The target was the minor tail protein from Jasminevirus, possibly just one domain of it.

Target sequence: MPTPTPNLLLQKAAAGENYDLDLTNENLDKIDAAVGNRLRLDDPFGHIGRTAGFQTINGVDVGVIITAAQELRGMVFETSSAGRLVIPKTGKYEIRTKIYATGGAAAKFGGGAFVNSVPIVGTTSVSWKGDTNDYITHTTVTYDLNENDRIGLGMTFTSSTWGTDGYNGSWLEVKYVGEVS

Starting minibinder sequence: SPDFDVDELYARAVAHVQAKQTEDPNWKPSPEMRDAIEELYDMSFDGSDDEERIQSAYDVVEANLGQ

Backbone model:
């Protein structure tokens, strides 16, 4: 009995063996799956952000109003609830955010991704803006999402006069990275 | 405006969901609770004071907070 191939474990015929259609088809299915997985440029991805205008953030867990969907692959951008990505299939996702804080007062600020209008537990950035300078922070989490989950961007700012601006842009990016097992 | 504080109700609902998800990261609120939270989020954001909308969200949230 010949040893299968080392990577895809394709079955080899023995010398003198007759053609076996089922064996051949099984090997072709393994090859098709392997090549398809390496060339899957259609995995869900979305990048949305605030690209224009100032938004006052005065409170806790305030949605950042998204003004642009810069890249969508298999995801739908909905403008409701300050703007969000609709997840097309259940899976494991990498969720990345950029939070841009601008304003003239010292303040605490935070932000991160929301699932169905609820901040993802344990992923909200918290920073101190100690002066009038602009500040940027990022969050990253790998998180299991279900089909039709809505992913948005939210921000907390303890100063009532300032917020976020499209000039340096706050954004949210969601990328499929695998199945939930 | 109704006497309800939409922002407070939203915060209570969020705290409940986050507590459940701290215990079980795969826990998800019911579709009714999810929709109620989204309504509260939208109302807080756009300043709506539709009493019927607020009452509907309040009823769903209170039922789920009792779980």

All structures and binding effects described here were computed, not measured.

The change p.Pro2Val was likely a setback relative to the parent sequence, the best design so far. Pro2, in a loop at the binder's N-terminus, had made no lasting contact with the target, yet the variant could not be placed reliably. The contacts did not explain this, and proline was kept.

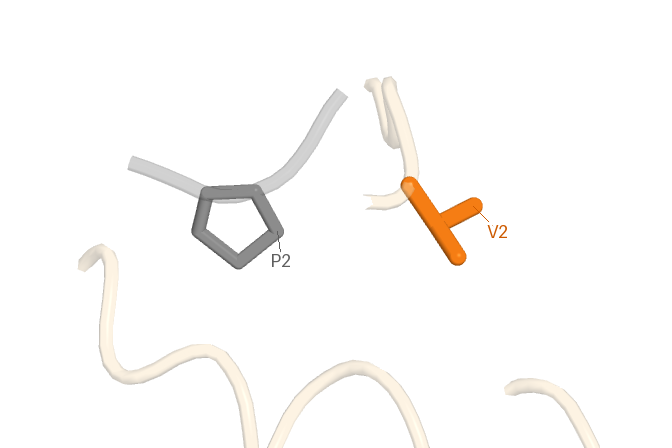
The p.Pro2Val variant laid onto the parent's pose, with the old side chain gray, the new one orange and no target residue (otherwise blue) near enough to draw. In every panel, a dashed line is a polar contact in that particular model; the text follows the consensus of the predictions, so the two can differ.

Introducing p.Gln18Ile + p.Tyr41Gln sharply decreased predicted affinity, and both were dropped. Gln18, in the binder's first helix, had hydrogen-bonded to the backbone of target Pro119 and rested against Val121. Tyr41, in the second helix, had covered target Gly63, Ser81, Phe114 and Ser117 and bonded to the Gly63 backbone. Isoleucine lacks a polar group and glutamine a ring, so either could have cost the variant its well-defined pose.

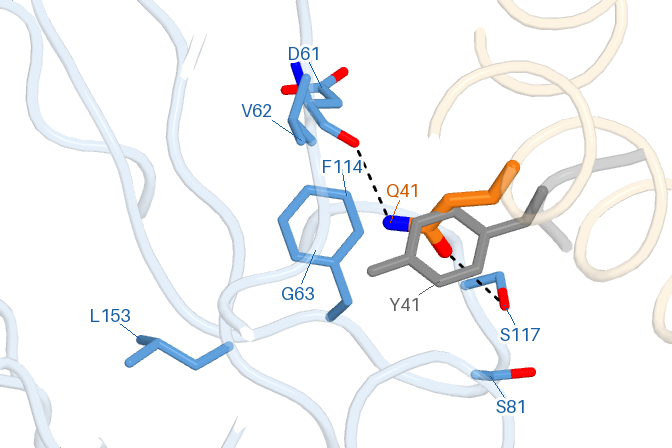
The change p.Tyr41Gln near target Gly63, Ser81, Phe114 and Ser117.

Against the parent sequence, p.Tyr10Val was predicted to make a far poorer binder, with no dependable pose. From the first helix, Tyr10 had hydrogen-bonded to the backbone of target Ser117. Valine has neither the reach nor the hydroxyl for this, which probably explained the decline. Tyrosine stayed.

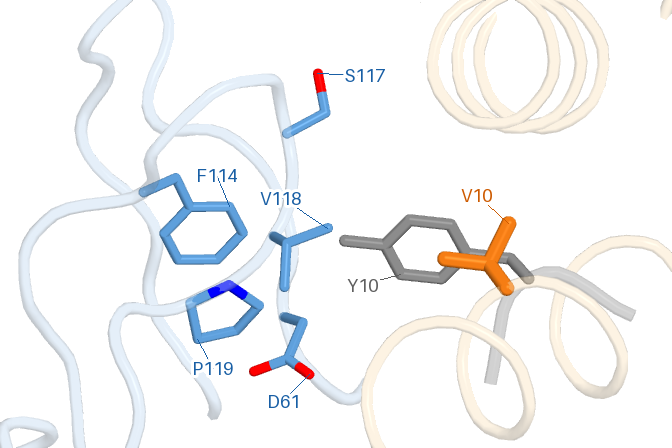
The p.Tyr10Val variant laid onto the parent's pose, near target Asp61, Phe114 and Ser117.

Computed affinity after p.Asn26Pro + p.Glu38Pro stood below that of the parent sequence, which was retained. The binder's loop residue Asn26 had only grazed target Asp144, whereas Glu38 had formed a salt bridge with target Arg84 and leaned on Asn116. The variant's placement was uncertain. Proline at 38 removed the charge and may have distorted the second helix, although the two changes were not separated.

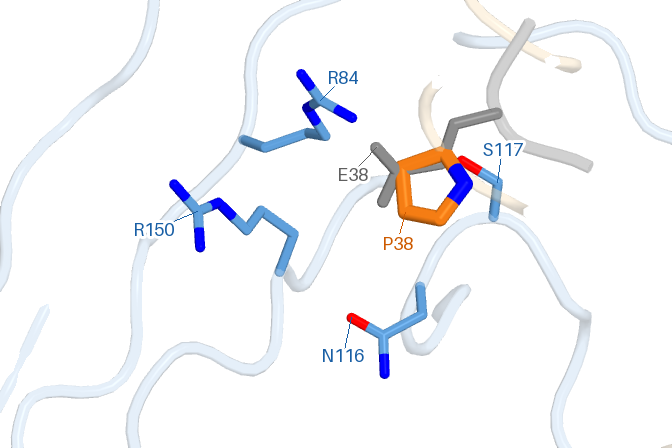
The change p.Glu38Pro near target Arg84 and Asn116.

As a result of p.Arg34Gln, a great deal of predicted affinity was gained. Arg34, in the second helix, had merely lain against target Asn116, but glutamine hydrogen-bonded to that residue's backbone. The shorter, neutral amide apparently suited this loop better. Elsewhere, binder Glu38 gained a hydrogen bond to target Ser81 and Phe45 packed against the same serine, while Tyr41 lost its bond to Gly63. This variant became the parent sequence.

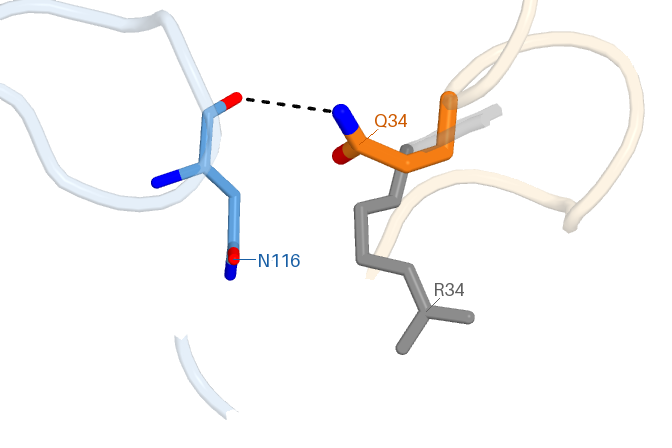
The change p.Arg34Gln beside target Asn116.

With p.Lys28Thr + p.Phe45Thr on the binder, predicted binding was far down, and neither was adopted. Lys28, in the loop between the first two helices, had brushed target Asn146 and Asp149. Phe45, in the second helix, had covered target Ile65, Ser81 and Ala82. No clear pose emerged, perhaps because a polar threonine suited that largely nonpolar patch poorly, or because position 28 lost its charge.

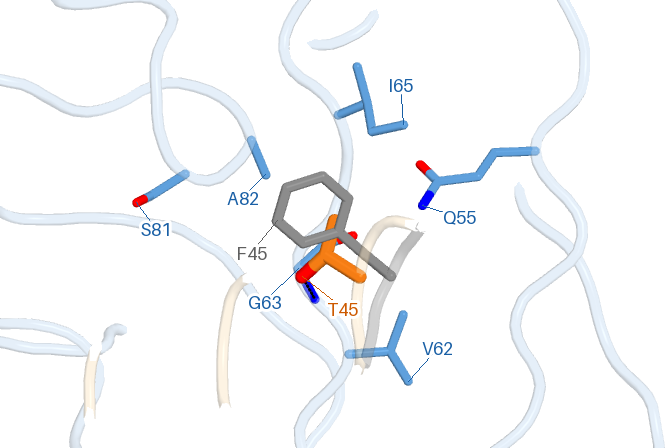
The change p.Phe45Thr near target Ile65, Ser81 and Ala82.

The pair p.Val14Trp + p.Thr22Ala was likely a major setback and was discarded. Both lay in the first helix, where Val14 had nestled against target Val118 and Pro119 and Thr22 had scarcely reached Val121. The model found no convincing arrangement. Crowding by the large indole was a plausible cause, though it was not tested alone.

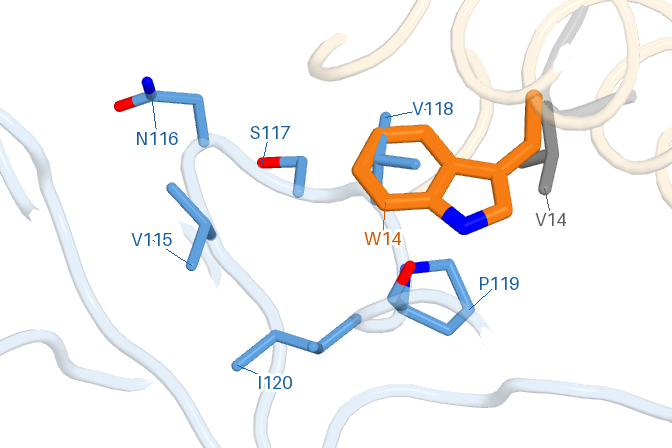
The p.Val14Trp change laid onto the parent's pose, near target Val118 and Pro119.

Introducing p.Lys28Arg + p.Asp42Tyr greatly decreased expected affinity, so the parent sequence stood. Arginine preserved the charge of a lysine only loosely engaged with target Asn146 and Asp149. Tyrosine was the more drastic replacement, since Asp42, in the second helix, had sat against target Ser81 and hydrogen-bonded to it. A bulky ring there may have left the pose unresolved.

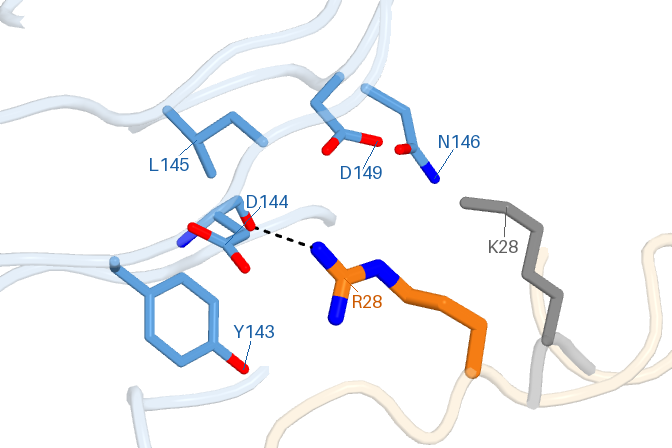
The change p.Lys28Arg near target Asp144, Asn146 and Asp149.

Against the parent sequence, p.Ile37Trp + p.Asp42Asn was predicted to give a much poorer binder, and it was set aside. Ile37, in the second helix, had fitted against target Ser117 and Val118, where tryptophan may have been too large. Asparagine kept the size of Asp42 but not its charge, possibly weakening the bond to target Ser81. With no trustworthy pose, the two effects could not be distinguished.

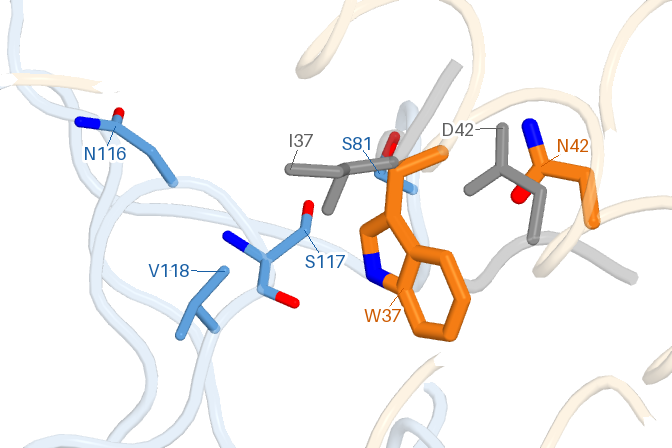
The changes p.Ile37Trp + p.Asp42Asn laid onto the parent's pose, near target Ser81, Ser117 and Val118.

Modelled affinity after p.Lys28Arg + p.Tyr41Phe stood above that of the parent sequence, and both were carried forward. Arg28 turned a glancing contact into a salt bridge with target Asp149. Phe41 covered target Gly63, Ser81, Phe114 and Ser117 just as tyrosine had, suggesting that the hydroxyl, already without its bond, was dispensable. Binder Gln34 also settled against target Asn116, while Glu38 lost its bond to Ser81. Neither change could be credited alone, but the result pointed to p.Asp42Tyr as the earlier liability.

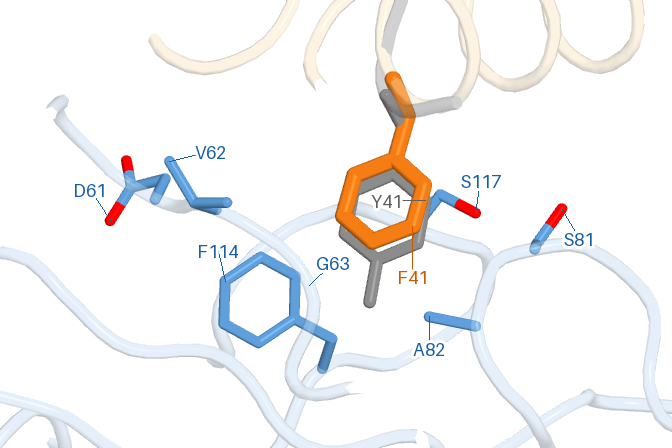
The change p.Tyr41Phe near target Gly63, Ser81, Phe114 and Ser117.

As a result of p.Arg28Phe + p.Phe41His, much predicted affinity was lost, and the parent sequence remained. Phenylalanine at 28 could not pair with target Asp149, and histidine at 41 offered a smaller, more polar ring to the surface around target Phe114. Either might explain why the variant had no settled position.

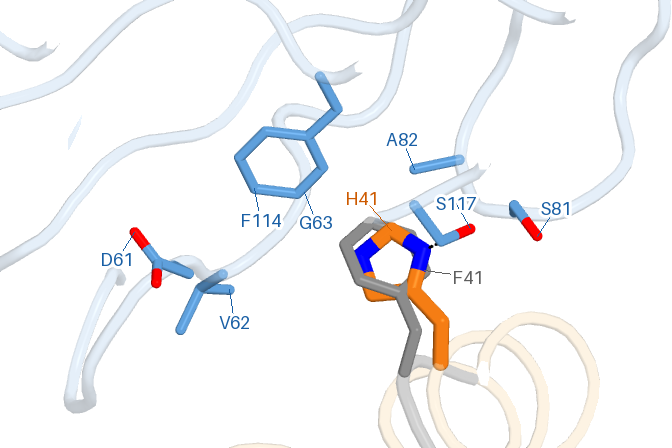
The change p.Phe41His near target Gly63, Ser81 and Phe114.

With p.Ser44Gln + p.Phe45Val in the binder's second helix, computed binding was up. Ser44 had lacked a stable partner, whereas the longer glutamine hydrogen-bonded to the backbone of target Val60. Phe45 had by then packed only against target Ala82, and valine lay against Gly63 and Ile65 instead, suggesting that a compact nonpolar group sufficed. Binder Gln34 lost its packing against Asn116 but kept its hydrogen bond. The two changes, untested separately, entered the parent sequence together.

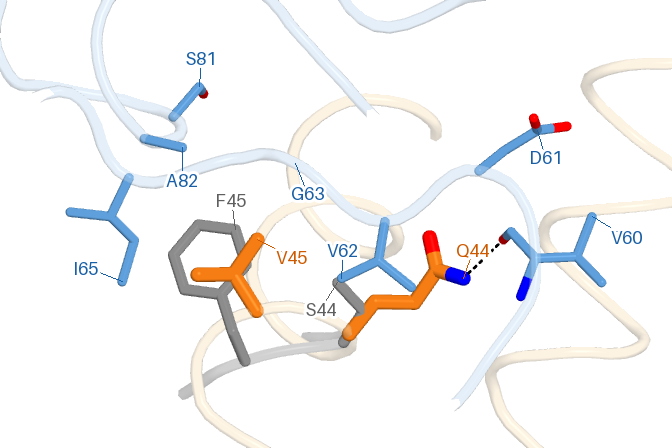
The changes p.Ser44Gln + p.Phe45Val near target Val60, Gly63 and Ile65.

The pair p.Val14Thr + p.Gln21Lys was likely a wash and was not kept. Threonine, shaped much like valine, preserved the packing against target Val118 and Pro119. Lys21, in the first helix, only skimmed target Tyr143, as glutamine had.

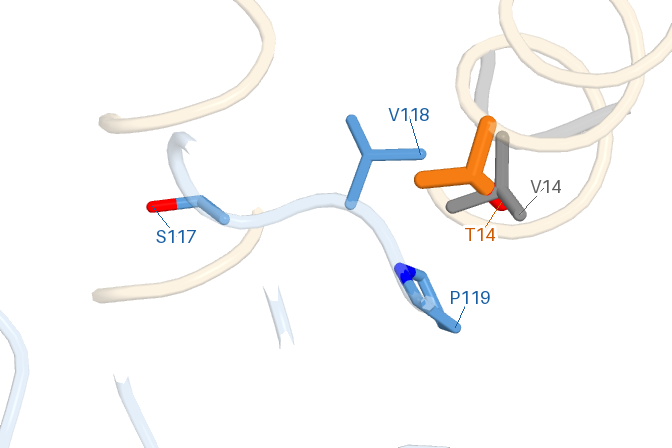
The change p.Val14Thr beside target Val118 and Pro119.

Introducing p.Arg12Ile + p.Val14Thr left predicted affinity essentially unchanged, and the parent sequence was retained. Position 12, in the first helix, made no persistent target contact with either side chain. Thr14 again met target Val118 and Pro119, and binder Gln18 added packing against Val118. Shape seemed to matter more than polarity at 14.

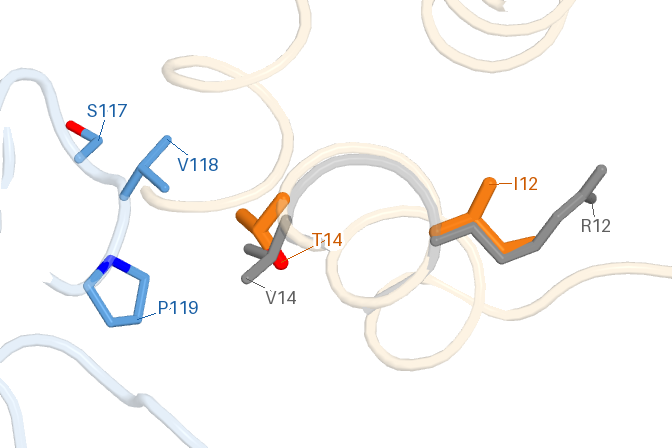
The changes p.Arg12Ile + p.Val14Thr, with target Ser117, Val118 and Pro119.

Against the parent sequence, p.Arg28Tyr + p.Ile37Leu was predicted to yield a poorer binder and was rejected. Tyr28 exchanged the salt bridge with target Asp149 for a hydrogen bond to Asn116. Leu37, branched farther from the backbone than isoleucine, kept target Val118 but lost Ser117. Binder Val45 gained contact with target Ala82, apparently too little to compensate.

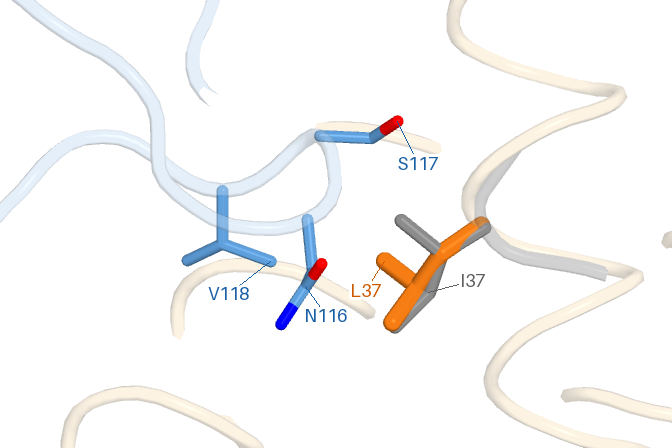
The change p.Ile37Leu near target Ser117 and Val118.

Expected affinity after p.Gln21Lys + p.Gln67Asn stood about level with that of the parent sequence, so neither was taken up. Lys21 again remained at the fringe of target Tyr143, and the binder's C-terminal residue had no regular target partner before or after.

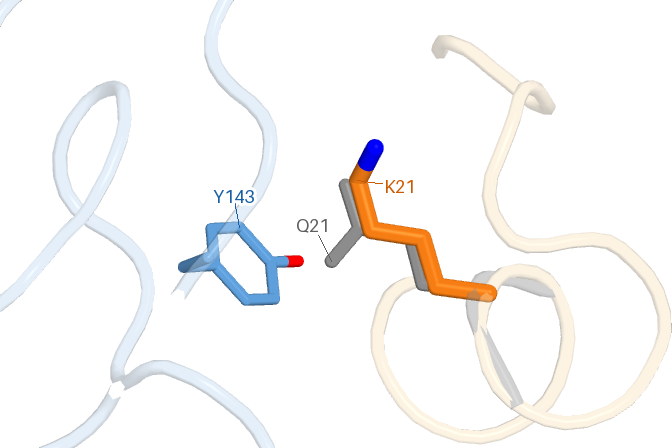
The change p.Gln21Lys beside target Tyr143.

The best design overall carried p.Lys28Arg + p.Arg34Gln + p.Tyr41Phe + p.Ser44Gln + p.Phe45Val. It was predicted to bind far better than the starting minibinder, with a confidently modelled interface.

Final sequence: SPDFDVDELYARAVAHVQAKQTEDPNWRPSPEMQDAIEELFDMQVDGSDDEERIQSAYDVVEANLGQ

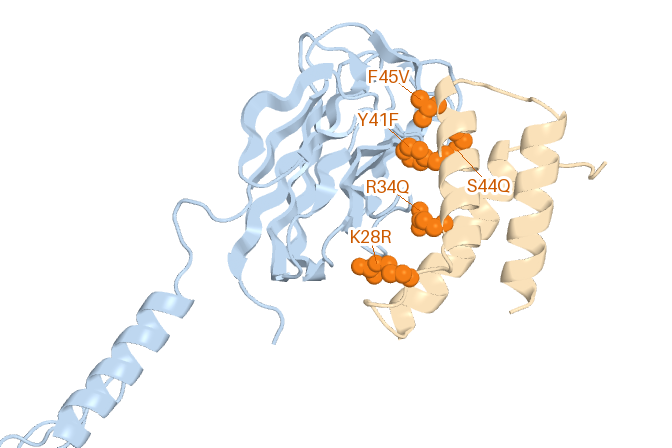
The final complex, with the target pale blue, the binder pale orange and the changed side chains as orange spheres.

The predictions favored a binder that gripped the target loop from Asn116 to Val121 with both packing and backbone hydrogen bonds. Binder Tyr10, Gln18 and Gln34 supplied the bonds, while Val17, Ile37 and a small branched residue at 14, valine or threonine, packed around target Val118. On the neighboring surface, the predictions favored phenylalanine at 41 against target Phe114, aspartate at 42 for Ser81, glutamine at 44 for the Val60 backbone and a nonpolar residue at 45 for Ile65. Binder Arg28 and Glu38 complemented target Asp149 and Arg84.

The predictions disfavored shortening binder Tyr10 and replacing Pro2 with valine. On the less certain evidence of paired changes, they also argued against bulky rings at 14, 37 or 42, glutamine or histidine at 41, threonine at 45, proline at 38 and an uncharged residue at 28.